# Designing a minibinder against a Clostridium PaaI family thioesterase

The starting design is a 79-residue minibinder of four helices, set against a PaaI family thioesterase from Clostridium. All structures and binding effects described here come from computation, and none has been measured.

Target sequence: MDNKTLSLLKKIEEASKENLANCFNSMQPKVIEYTEEESLKIAFPILEKYLNPRKSMQGGFITAAFDNAFGALFTCAIENKIGVTIDISTSYQRPIYLGDELSITVYLKLKGNTIIHMIGEAHNKEGKLIATANTNMMIVEDI

Starting binder sequence: MSKKIELTEEEAVELLENLTSAERIQFFFMLSSPKEIRKNQRKNLREVIKKSKNISEEEKERRFNLLLKLIEKILKRLQ

The binder's second helix lies at the center of the interface. Its Ile25 and Phe29 cover a largely nonpolar target patch made of Pro29, Val31, Tyr34, Ile42, Ala72 and Cys76, while its Gln26 hydrogen-bonds to the target backbone. The binder's third helix runs along target Gln28, Pro29 and Lys30, and its first and fourth helices meet the helical stretch at the target's N-terminus.

Each mutant is compared with the parent, meaning the best design up to that point. Substitutions are always in the binder.

## Gln41 to Leu

Gln41, in the third helix, rests against target Gln28 and hydrogen-bonds to the backbone of target Pro29. Replacing it with Leu is computed to be strongly unfavorable.

Leucine touches target Asn25, Gln28 and Pro29, but cannot make the hydrogen bond. That loss may contribute, as may the fit of a branched side chain against this loop.

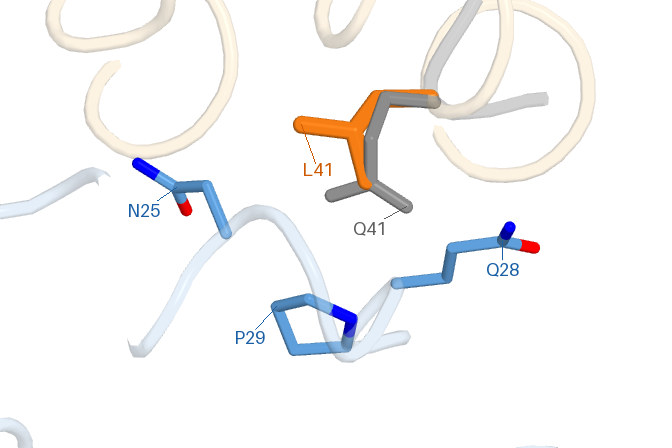
Gln41 to Leu beside target Asn25, Gln28 and Pro29, with the old side chain gray, the new one orange and target residues blue. The close-ups each come from a single predicted structure, whose polar contacts are dashed; only those that persist from model to model count as bonds in the text.

## Glu10 to Lys, Gln26 to Tyr and Leu75 to Phe

In the parent, Glu10 touches target Met1, and Leu75 grazes target Leu20. Gln26 lies against target Lys30 and hydrogen-bonds to the backbone of target Pro29 and Val31. Together, the substitutions are expected to reduce affinity sharply.

The mutant has no reliable placement on the target. Tyrosine probably cannot reproduce the glutamine's backbone bonds, although the other changes may share the blame.

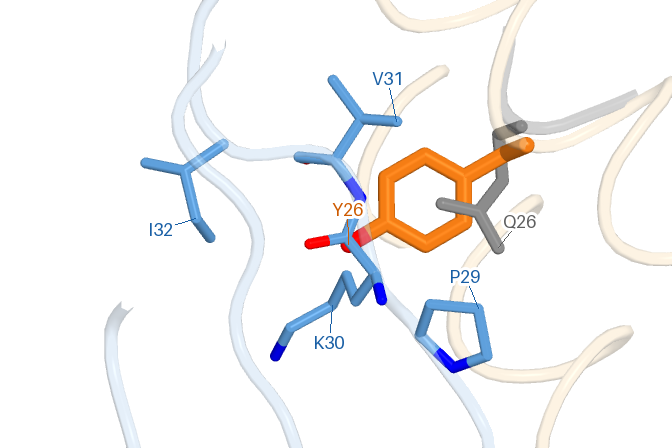
Gln26 to Tyr near target Pro29, Lys30, Val31 and Ile32, with the mutant overlaid on the parent's pose.

## Glu10 to Gln, Ala22 to Ile and Gln41 to Met

Glu10 contacts target Met1, Ala22 in the second helix only just reaches target Val31, and Gln41 meets target Gln28 and Pro29. This combination is expected to enhance affinity, and the mutant becomes the parent.

Ile22 packs against target Val31 and Glu33, plausibly filling space that alanine leaves empty. Met41 stays against target Gln28 and Pro29 without the hydrogen bond, so that bond appears dispensable here. Gln10 makes no lasting contact. The gain cannot be assigned to any one substitution.

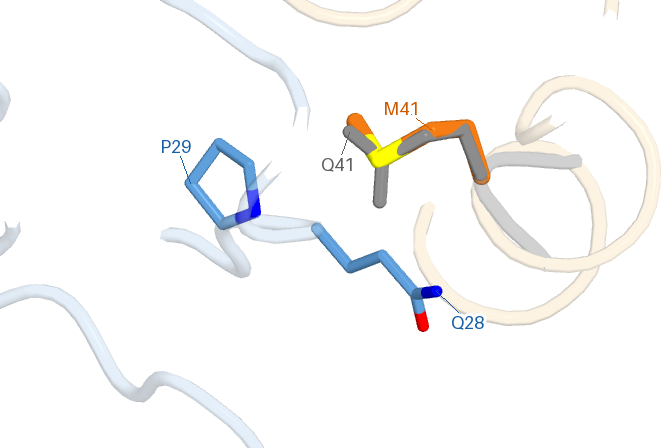
Gln41 to Met beside target Gln28 and Pro29.

## Leu78 to Phe

Leu78, near the end of the fourth helix, touches target Glu13 in the current parent. A change to Phe is computed to be roughly neutral, so Leu stays.

The ring lies against target Lys17 instead. This peripheral position seems to trade one surface contact for another with little consequence.

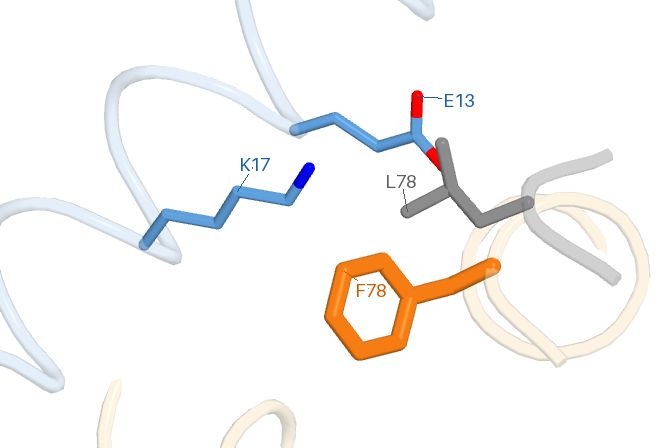
Leu78 to Phe near target Glu13 and Lys17, with the parent overlaid on the mutant's pose.

## Phe29 to Tyr, Pro34 to Asn and Ile37 to Tyr

Phe29 sits among target Pro29, Val31, Ile42 and Ala72. In the binder loop that follows, Pro34 touches target Asn25, and Ile37 touches target Ser26 and Gln28. The three substitutions are expected to hurt badly.

Tyr29 hydrogen-bonds to target Asn68 but loses target Ala72. Asn34 hydrogen-bonds to target Asn22, and Tyr37 lies on target Asn25 and Ser26. The new bonds may not repay the cost of putting a hydroxyl in a nonpolar pocket or removing proline's rigidity.

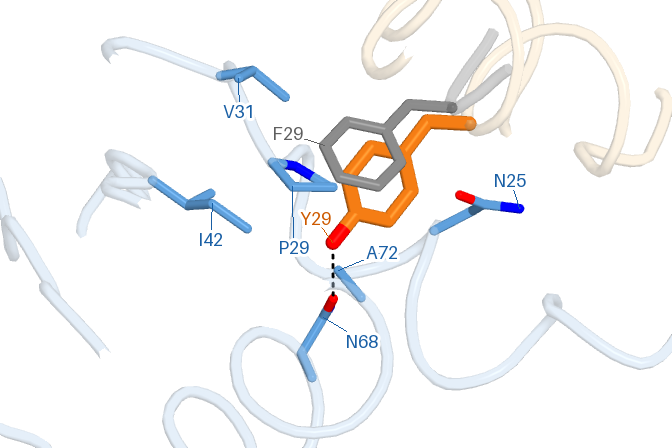
Phe29 to Tyr among target Asn25, Pro29, Val31, Ile42, Asn68 and Ala72.

## Met41 to Leu

Met41 lies against target Gln28 and Pro29. Leucine in its place is computed to be highly unfavorable, and Met is kept.

As before, Leu41 also reaches target Asn25, and now binder Ile37 loses its contact with target Gln28. Methionine has no backbone bond to give up, so shape is the likelier explanation: Gln and Met both have flexible chains without leucine's early branch.

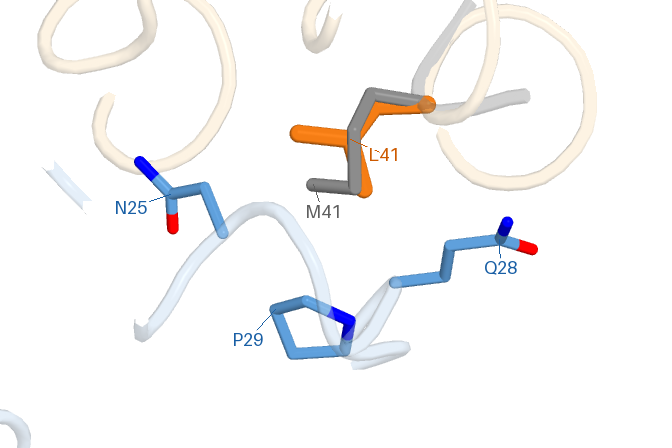
Met41 to Leu beside target Asn25, Gln28 and Pro29.

## Phe28 to Tyr

Phe28, in the second helix, contacts Leu8 and Ile12 of the target's N-terminal helix. Substituting Tyr is expected to leave affinity about unchanged, and the parent stands.

Tyrosine keeps both contacts. The ring presumably does the work, with the hydroxyl accommodated but adding little.

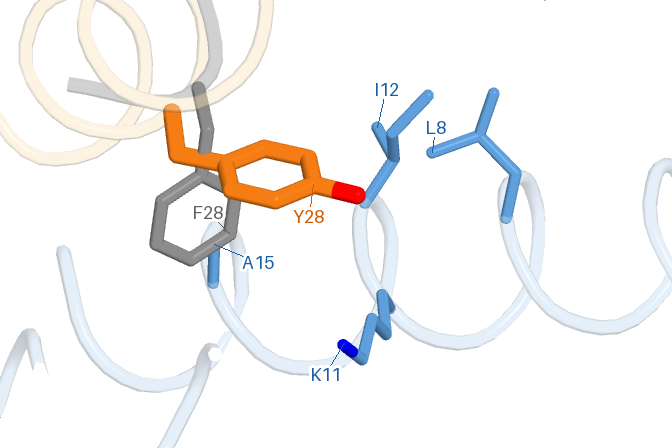
Phe28 to Tyr near target Leu8, Lys11, Ile12 and Ala15.

## Glu17 to Leu

Glu17, in the first helix, touches target Met1 and hydrogen-bonds to its backbone. The change to Leu is computed to be favorable, and it is carried forward into a new parent.

The pose shifts, and Leu17 packs against target Leu8. Binder Val13, Phe28 and Leu31 gain contacts with target Thr5, Lys11 and Ala15, respectively. Nonpolar packing along this helix is probably worth more than a hydrogen bond to a chain end that may be mobile.

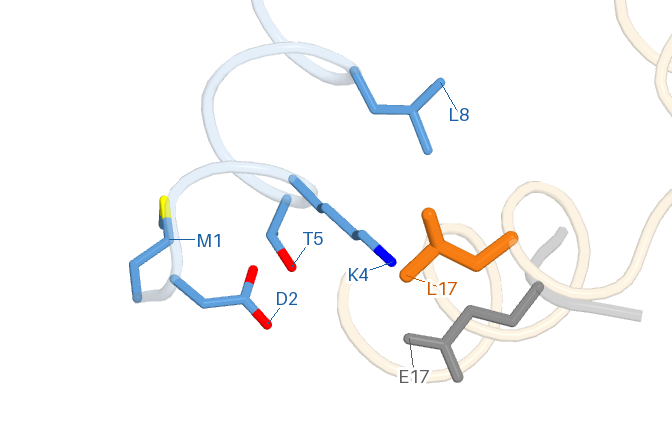
Glu17 to Leu near target Met1, Asp2, Lys4, Thr5 and Leu8.

## Glu9 to Thr, Arg24 to Asp and Phe29 to Lys

Glu9 and Arg24 only brush target Leu9 and Leu8, respectively, whereas Phe29 occupies the pocket of target Pro29, Val31, Ile42 and Ala72. A large loss of affinity is expected for this mutant.

No dependable pose emerges. Placing a charged lysine in the nonpolar pocket is the most likely cause, though that substitution is not tested alone.

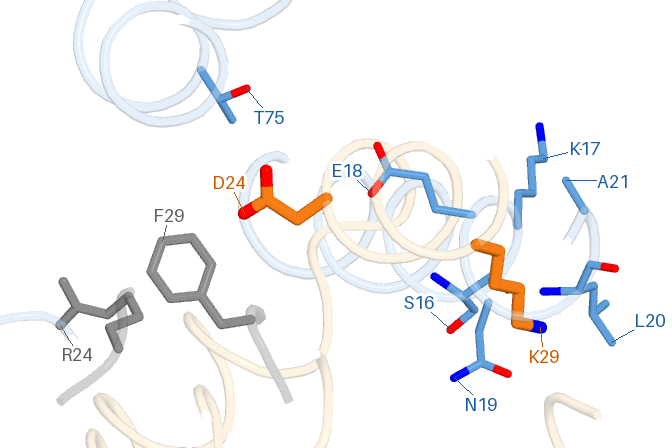
Phe29 to Lys and Arg24 to Asp, with the mutant overlaid on the parent's pose and target residues Ser16 through Ala21 and Thr75 drawn.

## Phe28 to Leu

Phe28 now contacts target Leu8, Lys11 and Ile12. Changing it to Leu is expected to hurt severely.

Leu28 holds no steady contact with the target. Binder Leu31 also loses target Ala15, and the backbones of binder Leu31 and Ser33 lose their hydrogen bonds to target Asn19. Since Tyr is tolerated and Leu is not, the position seems to need the reach and flat face of an aromatic ring.

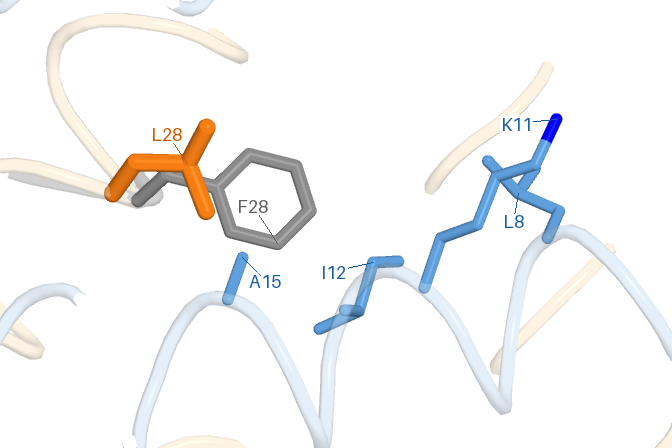
Phe28 to Leu near target Leu8, Lys11, Ile12 and Ala15.

## Glu9 to Asp, Ser21 to Lys and Leu78 to Glu

Glu9 and Ser21 make marginal contact with target Leu9 and Tyr34, respectively, and Leu78 now rests on target Ser16 and Leu20. The set is computed to be unfavorable.

Asp9 touches target Leu9, and Lys21 packs on target Tyr34 while forming a salt bridge with target Glu36. Glu78 keeps only target Leu20. Meanwhile, binder Leu16 and Phe28 both lose target Leu8. An exposed salt bridge may be poor compensation for that nonpolar packing, but the individual effects cannot be separated.

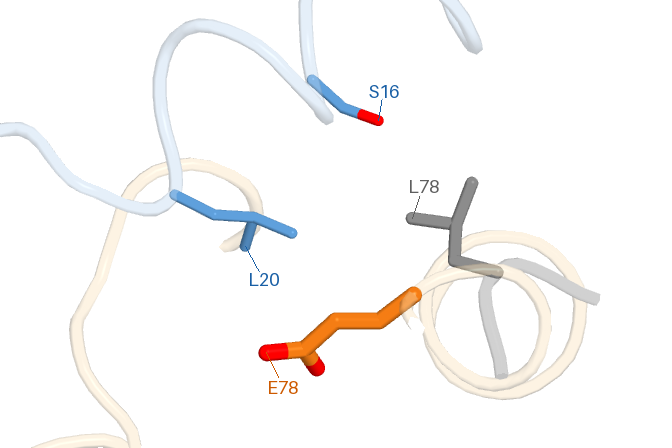
Leu78 to Glu beside target Ser16 and Leu20.

## Met41 to Ile

Met41 still covers target Gln28 and Pro29. With Ile at this position, affinity is expected to fall steeply.

The mutant cannot be placed on the target with confidence. Isoleucine branches even closer to the backbone than leucine, which supports the idea that this site needs a slender side chain.

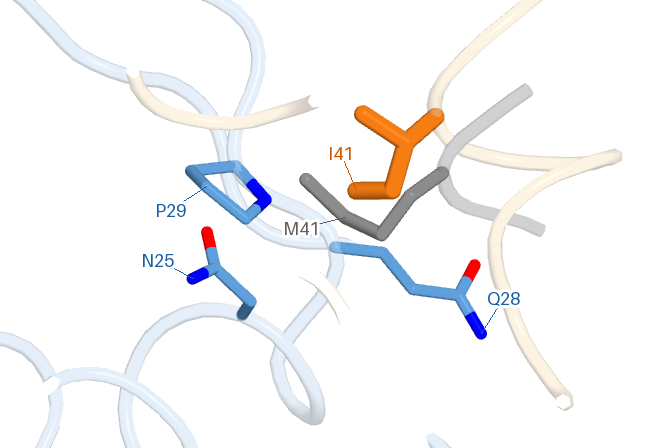
Met41 to Ile beside target Asn25, Gln28 and Pro29.

## Val48 to Gln

Val48, in the third helix, lies just within reach of target Lys30 and Val31. Glutamine here is computed to be very unfavorable.

Gln48 gains a hydrogen bond to the backbone of target Val31. Elsewhere, however, binder Leu17 and Phe28 lose target Leu8, and binder Leu31 loses target Ala15. The longer side chain may nudge the binder away from the target's N-terminal helix, although the local contacts alone do not explain the result.

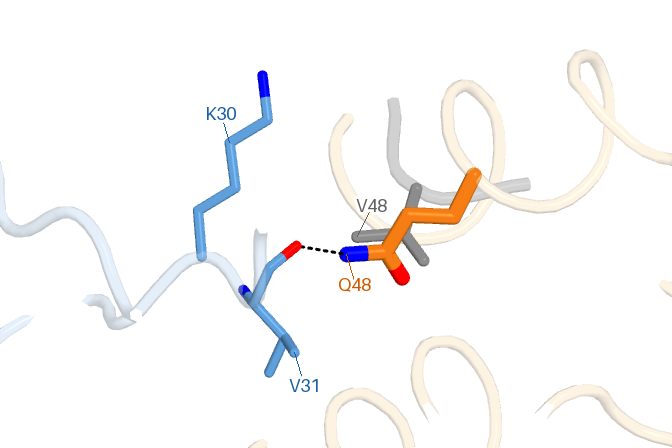
Val48 to Gln beside target Lys30 and Val31.

## Val13 to Ala, Ile25 to Leu and Gln26 to Arg

Val13 touches target Thr5, and Ile25 packs against target Val31, Tyr34 and Cys76. Gln26 makes its backbone hydrogen bonds to target Pro29 and Val31. These substitutions are expected to reduce affinity greatly.

The predicted pose becomes unreliable. Arginine is longer than glutamine and may miss the backbone groups, while leucine reshapes a central nonpolar contact. Any of the three changes could contribute.

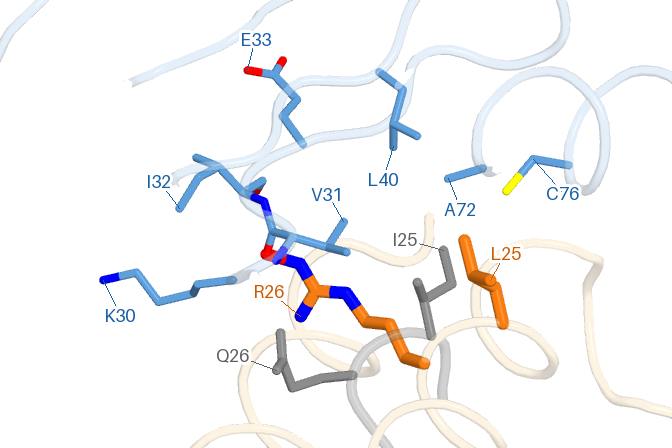
Ile25 to Leu and Gln26 to Arg near target Lys30, Val31, Ile32, Glu33, Leu40, Ala72 and Cys76.

## Ser33 to Trp

Ser33, in the loop after the second helix, hydrogen-bonds through its backbone to target Asn19. Tryptophan at this position is expected to hurt a great deal.

No convincing complex is predicted. A backbone bond could in principle survive the substitution, so the likely problem is bulk where the loop comes close to the target.

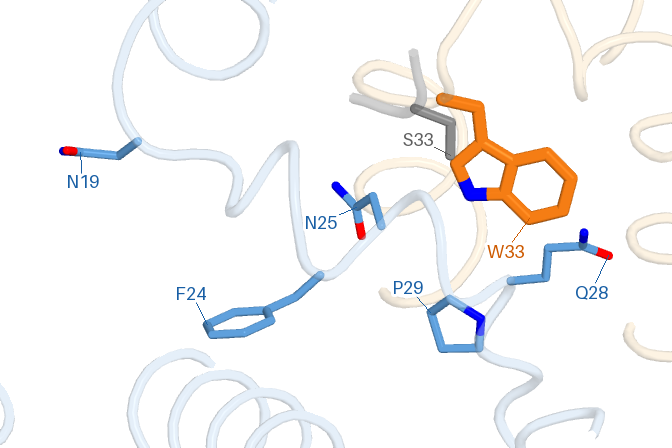
Ser33 to Trp near target Asn19, Phe24, Asn25, Gln28 and Pro29.

## Met41 to Lys, Ile74 to Lys and Leu78 to Ile

Met41 contacts target Gln28 and Pro29. In the fourth helix, Ile74 contacts target Ile12, and Leu78 contacts target Ser16 and Leu20. The combination is computed to be strongly unfavorable.

The mutant lacks a trustworthy pose. Lysine is unbranched like methionine, but the two lysines bring charge to sites of nonpolar packing. That is a plausible cause, though none of these substitutions is isolated.

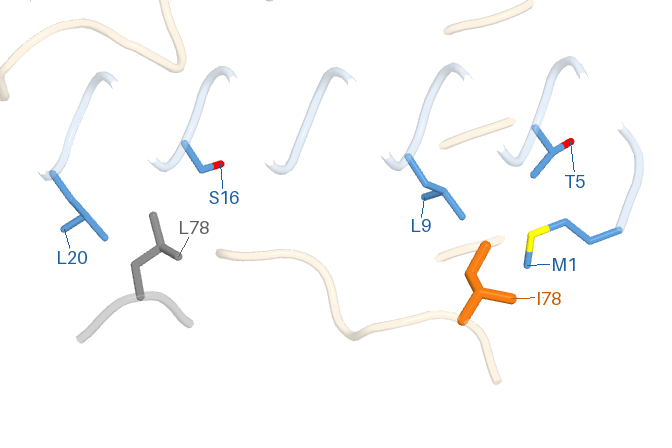
Leu78 to Ile, with the mutant overlaid on the parent's pose and target Met1, Thr5, Leu9, Ser16 and Leu20 drawn.

## Val13 to Ala

Val13, in the first helix, rests on target Thr5. On its own, the change to Ala is expected to reduce affinity, and Val stays.

Ala13 still touches target Thr5, but binder Leu16 loses target Leu8, and binder Phe28 loses target Leu8 and Lys11. Binder Arg77 gains a salt bridge with target Glu13, apparently too little to compensate. Valine's bulk may help hold the target helix in position against its other partners.

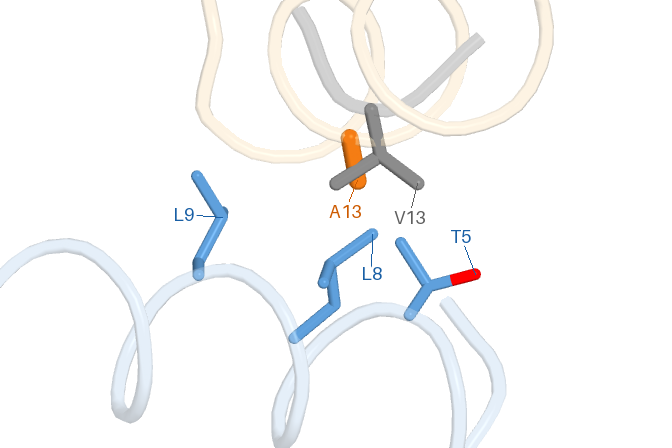
Val13 to Ala near target Thr5, Leu8 and Leu9.

## What the target wants from a binder

The best design carries Glu10 to Gln, Glu17 to Leu, Ala22 to Ile and Gln41 to Met. It is expected to have higher affinity than the starting design, and its interface is predicted with confidence.

Final binder sequence: MSKKIELTEQEAVELLLNLTSIERIQFFFMLSSPKEIRKNMRKNLREVIKKSKNISEEEKERRFNLLLKLIEKILKRLQ

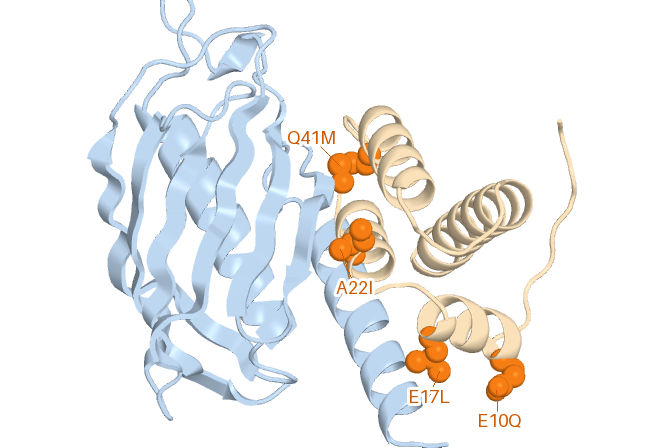
The final complex, with the target pale blue, the binder pale orange and the side chains that differ from the start as orange spheres.

The predictions favor nonpolar coverage of two target surfaces. Around target Val31, the binder uses Ile22, Ile25 and Phe29, with Gln26 bonding to the adjoining backbone, although evidence for these positions comes only from combined substitutions. Along the target helix bearing Leu8 and Ile12, the predictions favor Leu at binder position 17, Val over Ala at 13 and an aromatic ring at 28, supported by binder Leu16, Leu31 and Ile74.

Against target Gln28 and Pro29, binder position 41 does best with a slender, uncharged side chain such as Met or Gln. Nearby, binder Asn44 bonds to the target backbone and binder Glu47 pairs with target Lys30. Binder position 78 accepts either Leu or Phe.

The predictions disfavor Leu or Ile at binder position 41, Trp at 33, Gln at 48 and, less certainly, charge at the nonpolar contacts. They also disfavor adding a hydrogen bond or salt bridge when it comes at the cost of packing against the target's N-terminal helix.